# Reading the interface of a minibinder for an HPr-like protein

A largely hydrophobic patch of helices, bordered by the first residues of the chain, forms the surface that this 72-residue minibinder covers. The target is an HPr-like phosphotransfer protein of the phosphotransferase system from Bacillales. All structures and outcomes here are computed predictions, not measurements.

Target sequence: MKAEIRSIVDINQTAADYKSSIVLRISDTKFVDVKSILGLSISLYKNLAYKLEIHGPDEEEAKSAMIEVFNKYHLQVEVNP

Starting binder: DNDEYSFEGMTASEIMNFGKRLVRDFKEEIRKRGSFSKEETRRFFIILMSAIRWYAKAGGDADEMKDIVAQQ

Here is the predicted structure of the unmutated complex.
């Protein structure tokens, strides 16, 4: 399965619209900043299901937007409560 | 094609911008933490080489992109 760079760019741009921290959890101790195009490119290549940690002043809007953009590209995502 | 990444639907300009951002992030991360892991470095070059190939397919000058990357 090929990683689609359009999805990575769109996810990155969507995240950039929000003040909240938007972080991809790779493991209990490894996180990737979704606002980093390099970090996303390395991480989204390997996985089909993703976990996001989203916290900040606009977190509810950010969660909704991130779920929407991941679903647009048929990527499974789980966000923190 | 055995390319792990696809730039389908992206213009040459969009691919070049992606490549510039990728290189900028790579340099910034090295500046902050001193080095990348062997695996992260390998991944970076795979992505970059893919971007150059797709840039050429989109009508870009592959040597131009290689030169911009080398300047970084």
């Amino acid at each position: 399965m090929k990683a689609e760079i359009r999805s990575i760019v769109d996810i990155n741009q969507t995240a950039a619209d929000y003040k909240s921290s938007i972080v991809l959890r790779i493991s209990d101790t490894k996180f990737v900043d979704v606002k980093s195009i390099l970090g996303l490119s390395i991480s989204l290549y390997k996985n089909l299901a993703y976990k996001l940690e989203i916290h900040g002043p606009d977190e509810e809007e950010a969660k909704s937007a991130m779920i929407e953009v991941f679903n647009k590209y048929h990527l499974q995502v789980e966000v923190n409560p | 094609d055995n390319d792990e990444y696809s730039f389908e639907g992206m213009t040459a300009s969009e691919i070049m911008n992606f490549g510039k951002r990728l290189v900028r992030d790579f340099k910034e991360e090295i500046r902050k933490r001193g080095s990348f892991s062997k695996e992260e470095t390998r991944r970076f070059f795979i992505i970059l080489m893919s971007a150059i190939r797709w840039y050429a397919k989109a009508g870009g000058d592959a040597d131009e992109m290689k030169d911009i990357v080398a300047q970084q």

Target residues are always identified as such; all others belong to the binder. Each variant is compared with the running best, initially the starting binder.

## Serine in place of Asp25

Does this variant retain less affinity than the running best? No, it is predicted to hold more. Asp25, in the first helix, hydrogen-bonds to the backbone of target Ile37 and Leu38. Serine keeps the latter bond, while Phe18 gains contact with target Val9. A neutral hydroxyl may be easier to bury here than a charge. Ser25 carries forward.

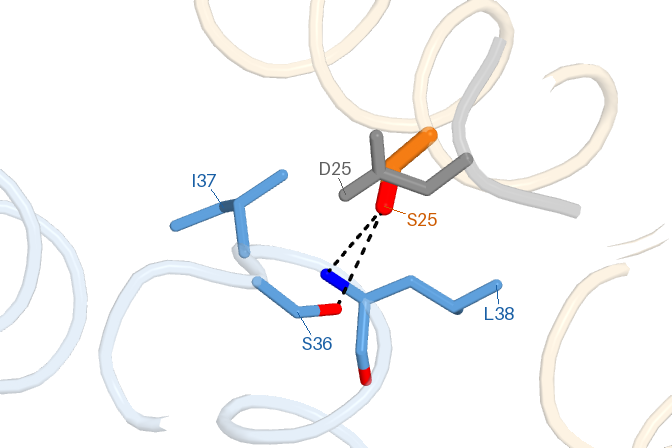
Serine (orange) in place of Asp25 (gray), with target Ser36, Ile37 and Leu38 (blue). Each close-up shows one of several predicted models, with close polar atoms joined by dashes; the text goes by what most predictions agree on, which may be fewer bonds.

## Alanine in place of Phe7

Is this change expected to enhance or reduce affinity? It is expected to enhance it. Either side chain touches target Ile5 from the binder's opening loop, but with alanine, Tyr5 also reaches target Ile8 and Arg21 meets target Ile37. Removing the ring may let the surfaces settle together. Ala7 is kept.

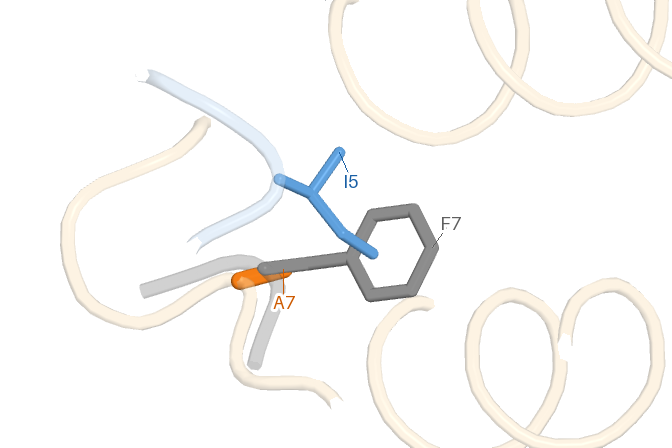
Alanine in place of Phe7, beside target Ile5.

## Leucine in place of Phe18

For binding, is this an upgrade or a downgrade? A predicted downgrade. From the first helix, Phe18 spans target Ile5, Val9 and Ile37. Leucine trades target Ile37 for Arg6, the binder shifts, and Ala7 and Met10 lose target Ile5. The broad ring seems to hold the binder in position, and it stays.

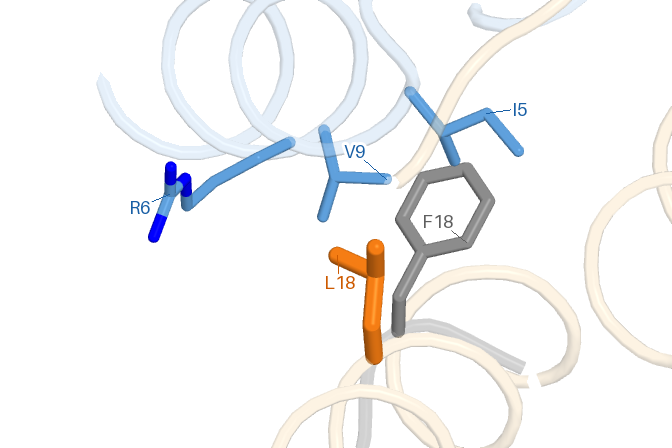
Leucine in place of Phe18 near target Ile5, Arg6 and Val9, with the old binder overlaid on the new pose.

## Glutamine in place of Tyr5, tryptophan in place of Ile47

Would this pair mature affinity? No, it sharply erodes predicted affinity. Tyr5 lies against target Ala3, Ile5, Ile8 and Tyr45 and hydrogen-bonds to the backbone of target Ser41; glutamine only grazes the surface. Tryptophan, on the second helix, takes over many of those contacts but gives up target Ile42. Either change could be responsible, and neither is kept.

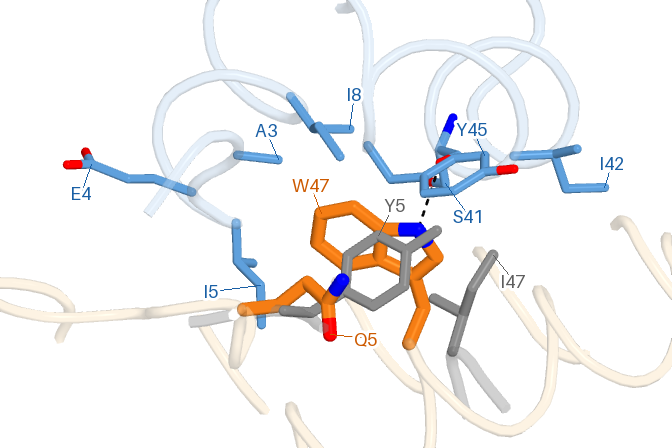
Glutamine in place of Tyr5 and tryptophan in place of Ile47, near target Ala3, Ile5, Ile8, Ser41 and Ile42.

## Serine in place of Asp3, glycine in place of Leu22

Does this variant retain less affinity? Yes, far less in the prediction. Loop position 3 hardly meets target Lys2 either way, though Asp1 loses its salt bridge there. Glycine removes Leu22's packing against target Leu38 and may loosen the first helix, making it the likelier cause, though untested alone. Both changes are dropped.

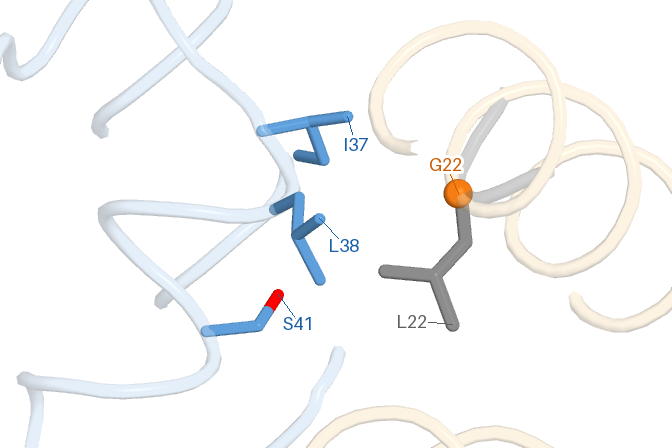
Glycine in place of Leu22, with target Ile37, Leu38 and Ser41.

## Lysine in place of Ile47

Should lysine enhance or reduce affinity? It is expected to reduce it greatly. Ile47 rests on target Ser41 and Ile42. Lysine hydrogen-bonds to the former's backbone but loses the latter, while Glu4 and Tyr5 let go of target Ala3. The new bond probably cannot repay placing a charge at a hydrophobic contact. Ile47 stays.

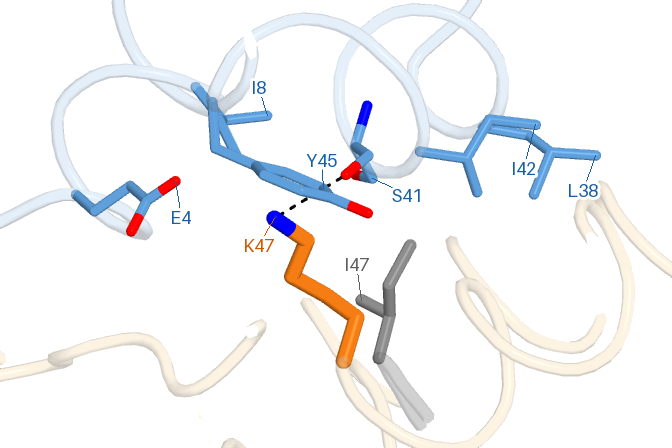
Lysine in place of Ile47, near target Ser41, Ile42 and Tyr45.

## Methionine in place of Phe18

Is methionine an upgrade or a downgrade for binding? A downgrade, as modelled. It touches target Ile5 and Arg6 but loses the ring's hold on target Val9 and Ile37. As with leucine, the binder shifts and Ala7 and Met10 leave target Ile5, suggesting that shape matters alongside hydrophobicity. Phe18 remains.

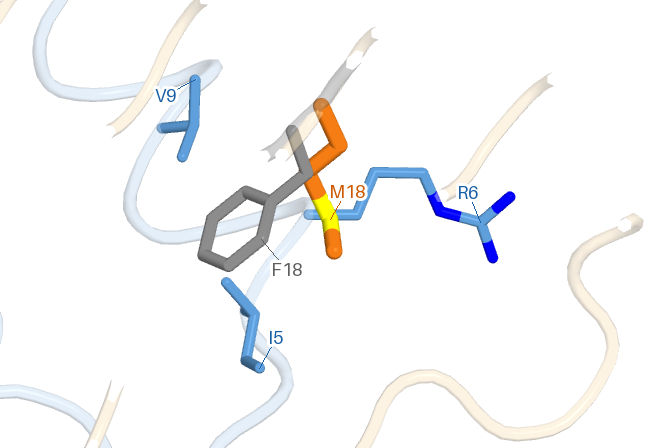
Methionine in place of Phe18 near target Ile5, Arg6 and Val9, with the old binder overlaid on the new pose.

## Leucine in place of Phe36, lysine in place of Arg43

Would these count as affinity-maturing changes? Yes, together they mature predicted affinity. Loop residue 36 largely withdraws from target Leu38, and lysine, in the second helix, keeps target Ile42 but loses target Tyr45. Meanwhile, Ser25 settles against target Leu38, and both Ser25 and Glu29 hydrogen-bond to target Ser36. Smaller side chains may let the first helix fit better, though neither can be credited alone. Both carry forward.

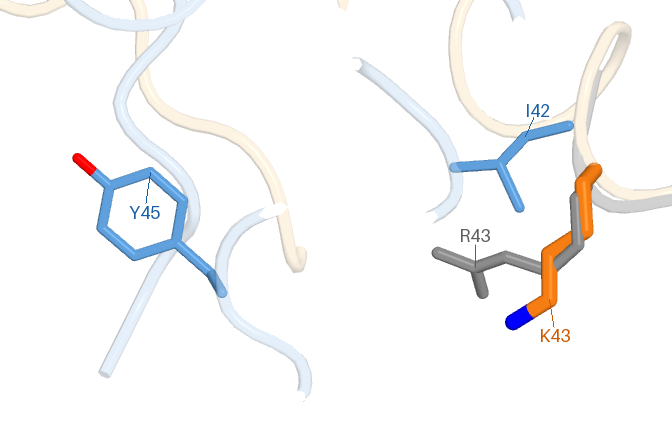
Lysine in place of Arg43, with target Ile42 and Tyr45.

## Glutamate in place of Met10, asparagine in place of Ile47

Does this variant retain less affinity than the running best? Yes, it is predicted to retain far less. Met10, in the opening loop, covers target Ile5 and Arg6, and Ile47 covers target Ser41 and Ile42. The variant cannot be placed reliably, so its contacts are unknown. Losing hydrophobic side chains at both sites is a plausible cause. Neither change is kept.

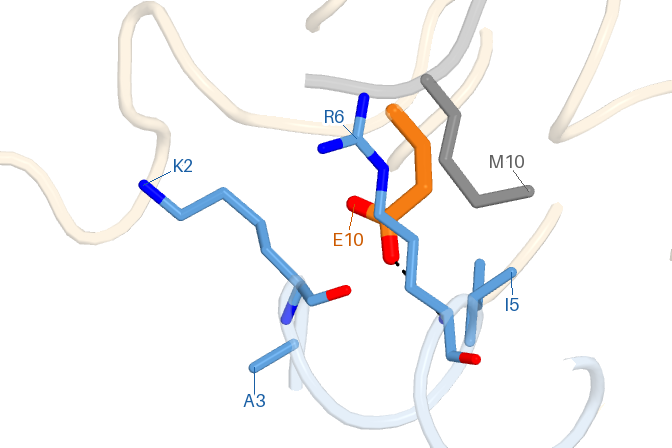
Glutamate in place of Met10, with target Lys2, Ala3, Ile5 and Arg6.

## Glutamate in place of Ile46

Is this change expected to enhance or reduce affinity? Neither is expected. Unlike its neighbor Ile47, this second-helix position makes no lasting contact with the target in either form, which probably explains why a charge is tolerated. Ile46 stays.

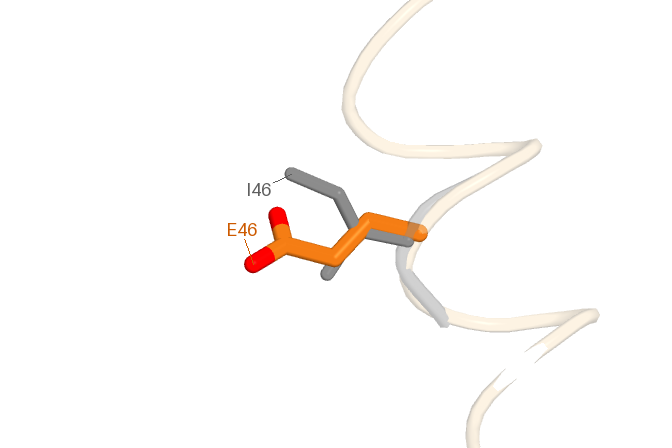
Glutamate in place of Ile46, with no target residue close enough to show.

## Methionine in place of Glu29

For binding, is this variant an upgrade or a downgrade? Neither; the prediction is a sideways move. This first-helix position exchanges a hydrogen bond to target Ser36 for nonpolar contact with target Leu38, perhaps an even trade. Glu29 remains.

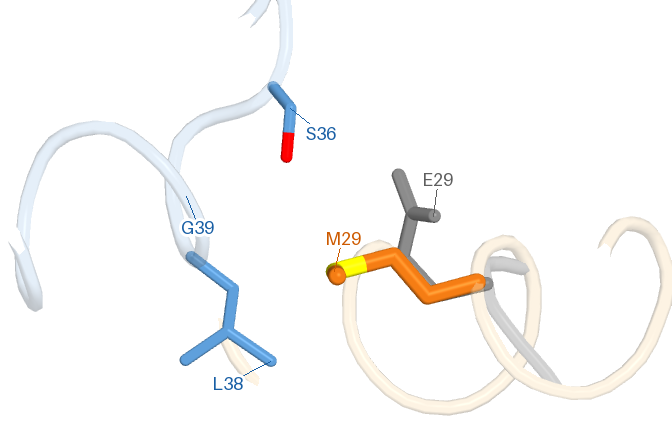
Methionine in place of Glu29, with target Ser36, Leu38 and Gly39.

## Lysine in place of Arg21

Would lysine mature affinity? No, computed affinity stays flat. Both side chains are long and positive, and both lean from the first helix onto target Ile37, so arginine's head group appears dispensable. The running best is unchanged.

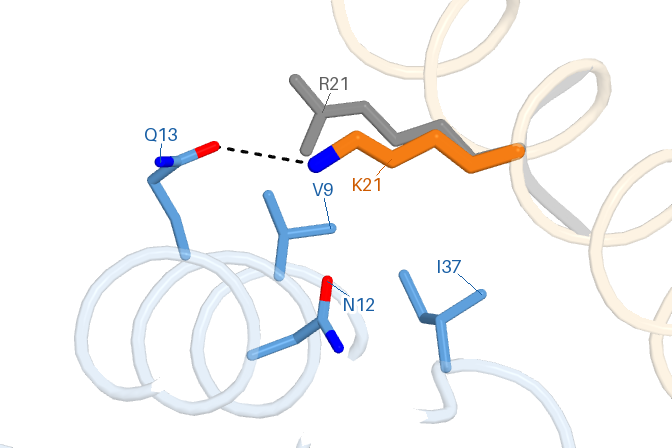
Lysine in place of Arg21, with target Val9, Asn12, Gln13 and Ile37.

## Glutamate in place of Asp63

Does this variant retain less affinity? No, it is predicted to retain about the same. The change preserves the charge at a third-helix position where neither residue steadily engages the target. Asp63 stays.

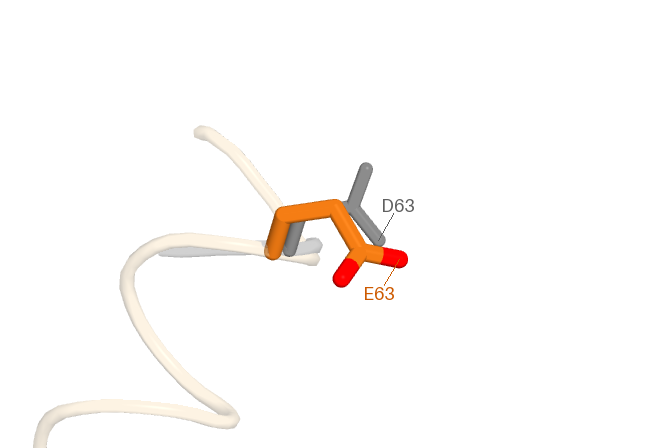
Glutamate in place of Asp63, with no target residue near enough to draw.

## Aspartate in place of Phe18, isoleucine in place of Phe26

Should this pair enhance or reduce affinity? A large reduction is expected. Aspartate forms a salt bridge with target Arg6, but Glu14 loses its own, and the ring's contacts with target Ile5, Val9 and Ile37 disappear. Farther along the first helix, position 26 still meets target Leu38. That points toward aspartate as the cause without isolating it. Both changes are dropped.

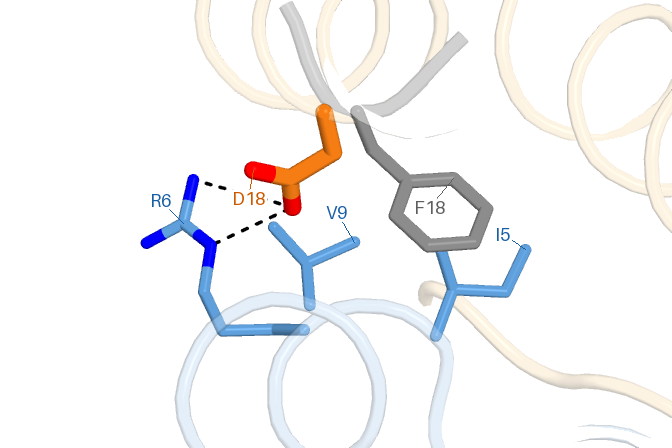
Aspartate in place of Phe18 near target Ile5, Arg6 and Val9, with the old binder overlaid on the new pose.

## Tryptophan in place of Met10, serine in place of Glu29

Is this an upgrade or a downgrade for binding? A steep predicted downgrade. Tryptophan keeps methionine's partners and adds target Val9, while serine loses the hydrogen bond to target Ser36. Elsewhere, Tyr5 loses target Ile8, Glu14 loses target Arg6, and Ile47 loses target Ile42. The bulky ring may disturb the wider fit, although serine could contribute. Neither is kept.

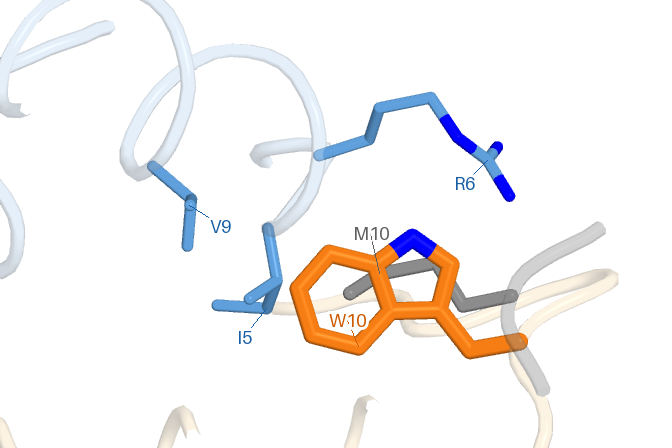
Tryptophan in place of Met10, with target Ile5, Arg6 and Val9.

## Leucine in place of Glu29

Would this be an affinity-maturing change? No, modelled affinity stays flat. Like methionine, leucine gives up the bond to target Ser36 and lies against target Leu38, again suggesting interactions of similar worth. Glu29 stays.

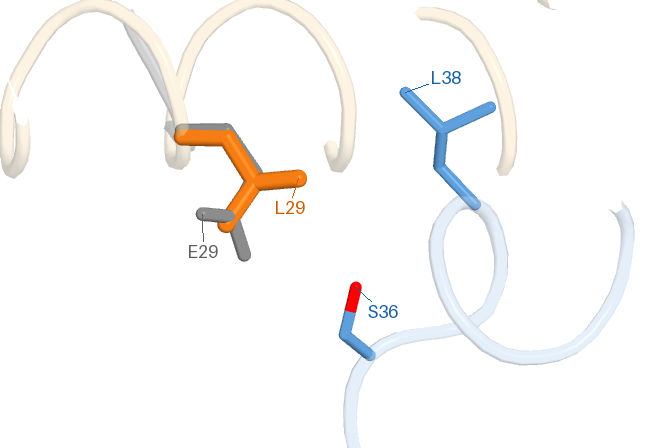
Leucine in place of Glu29, with target Ser36 and Leu38.

## Glutamate in place of Ser6, threonine in place of Glu29

Does this variant retain less affinity? No, about the same is predicted. In the opening loop, glutamate preserves Ser6's contact with target Lys2 and its backbone hydrogen bonds with target Ala3 and Ile5, and also touches target Glu4. Threonine loses the bond to target Ser36 and only brushes target Leu38. The effects may be small or may cancel. Neither change is kept.

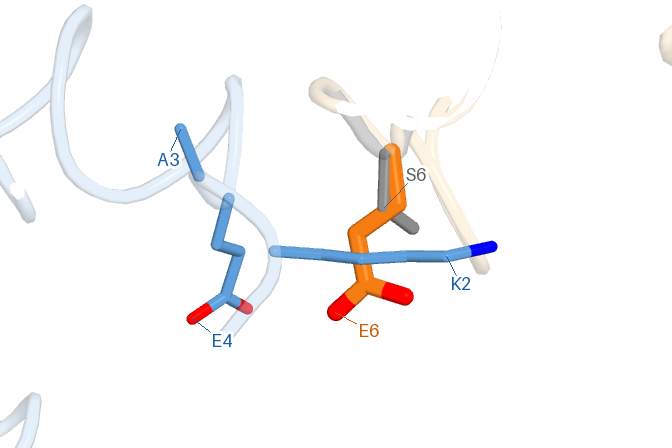
Glutamate in place of Ser6, with target Lys2, Ala3 and Glu4.

## What the target wants from a binder

The best design overall has alanine in place of Phe7, serine in place of Asp25, leucine in place of Phe36 and lysine in place of Arg43. It is predicted to bind far better than the starting binder.

Final binder: DNDEYSAEGMTASEIMNFGKRLVRSFKEEIRKRGSLSKEETRKFFIILMSAIRWYAKAGGDADEMKDIVAQQ

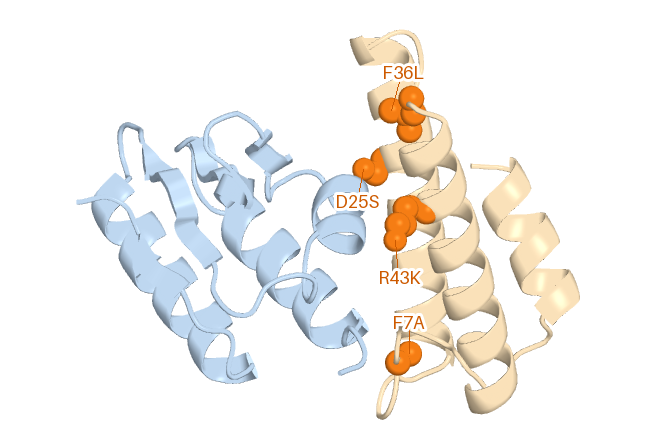
The final complex, with the target pale blue, the binder pale orange and the changed side chains as orange spheres.

The predictions favor well-fitted hydrophobic cover. An aromatic ring at binder position 18 bridges target Ile5, Val9 and Ile37, where leucine and methionine fall short. Isoleucine at 47 suits target Ser41 and Ile42, while Leu22, Phe26 and Phe44 surround target Leu38. Tyr5 and Met10 also appear worth preserving beside target Ile5, though the evidence for them, as for Leu22, comes from paired changes.

Around these anchors, the predictions favor smaller side chains: alanine at 7, a neutral serine at 25, and Leu36 together with Lys43. Polar contacts complete the interface, with Glu4 and Ser6 pairing backbone to backbone with the start of the target chain, and Glu14 forming a salt bridge with target Arg6. Positions 21, 29, 46 and 63 tolerate the single changes tried.

The predictions argue against charged or polar residues at the hydrophobic anchors and, less certainly, against glycine at 22 or tryptophan at 10 or 47. A new contact seems to be worth little here if it costs the fit of the surrounding interface.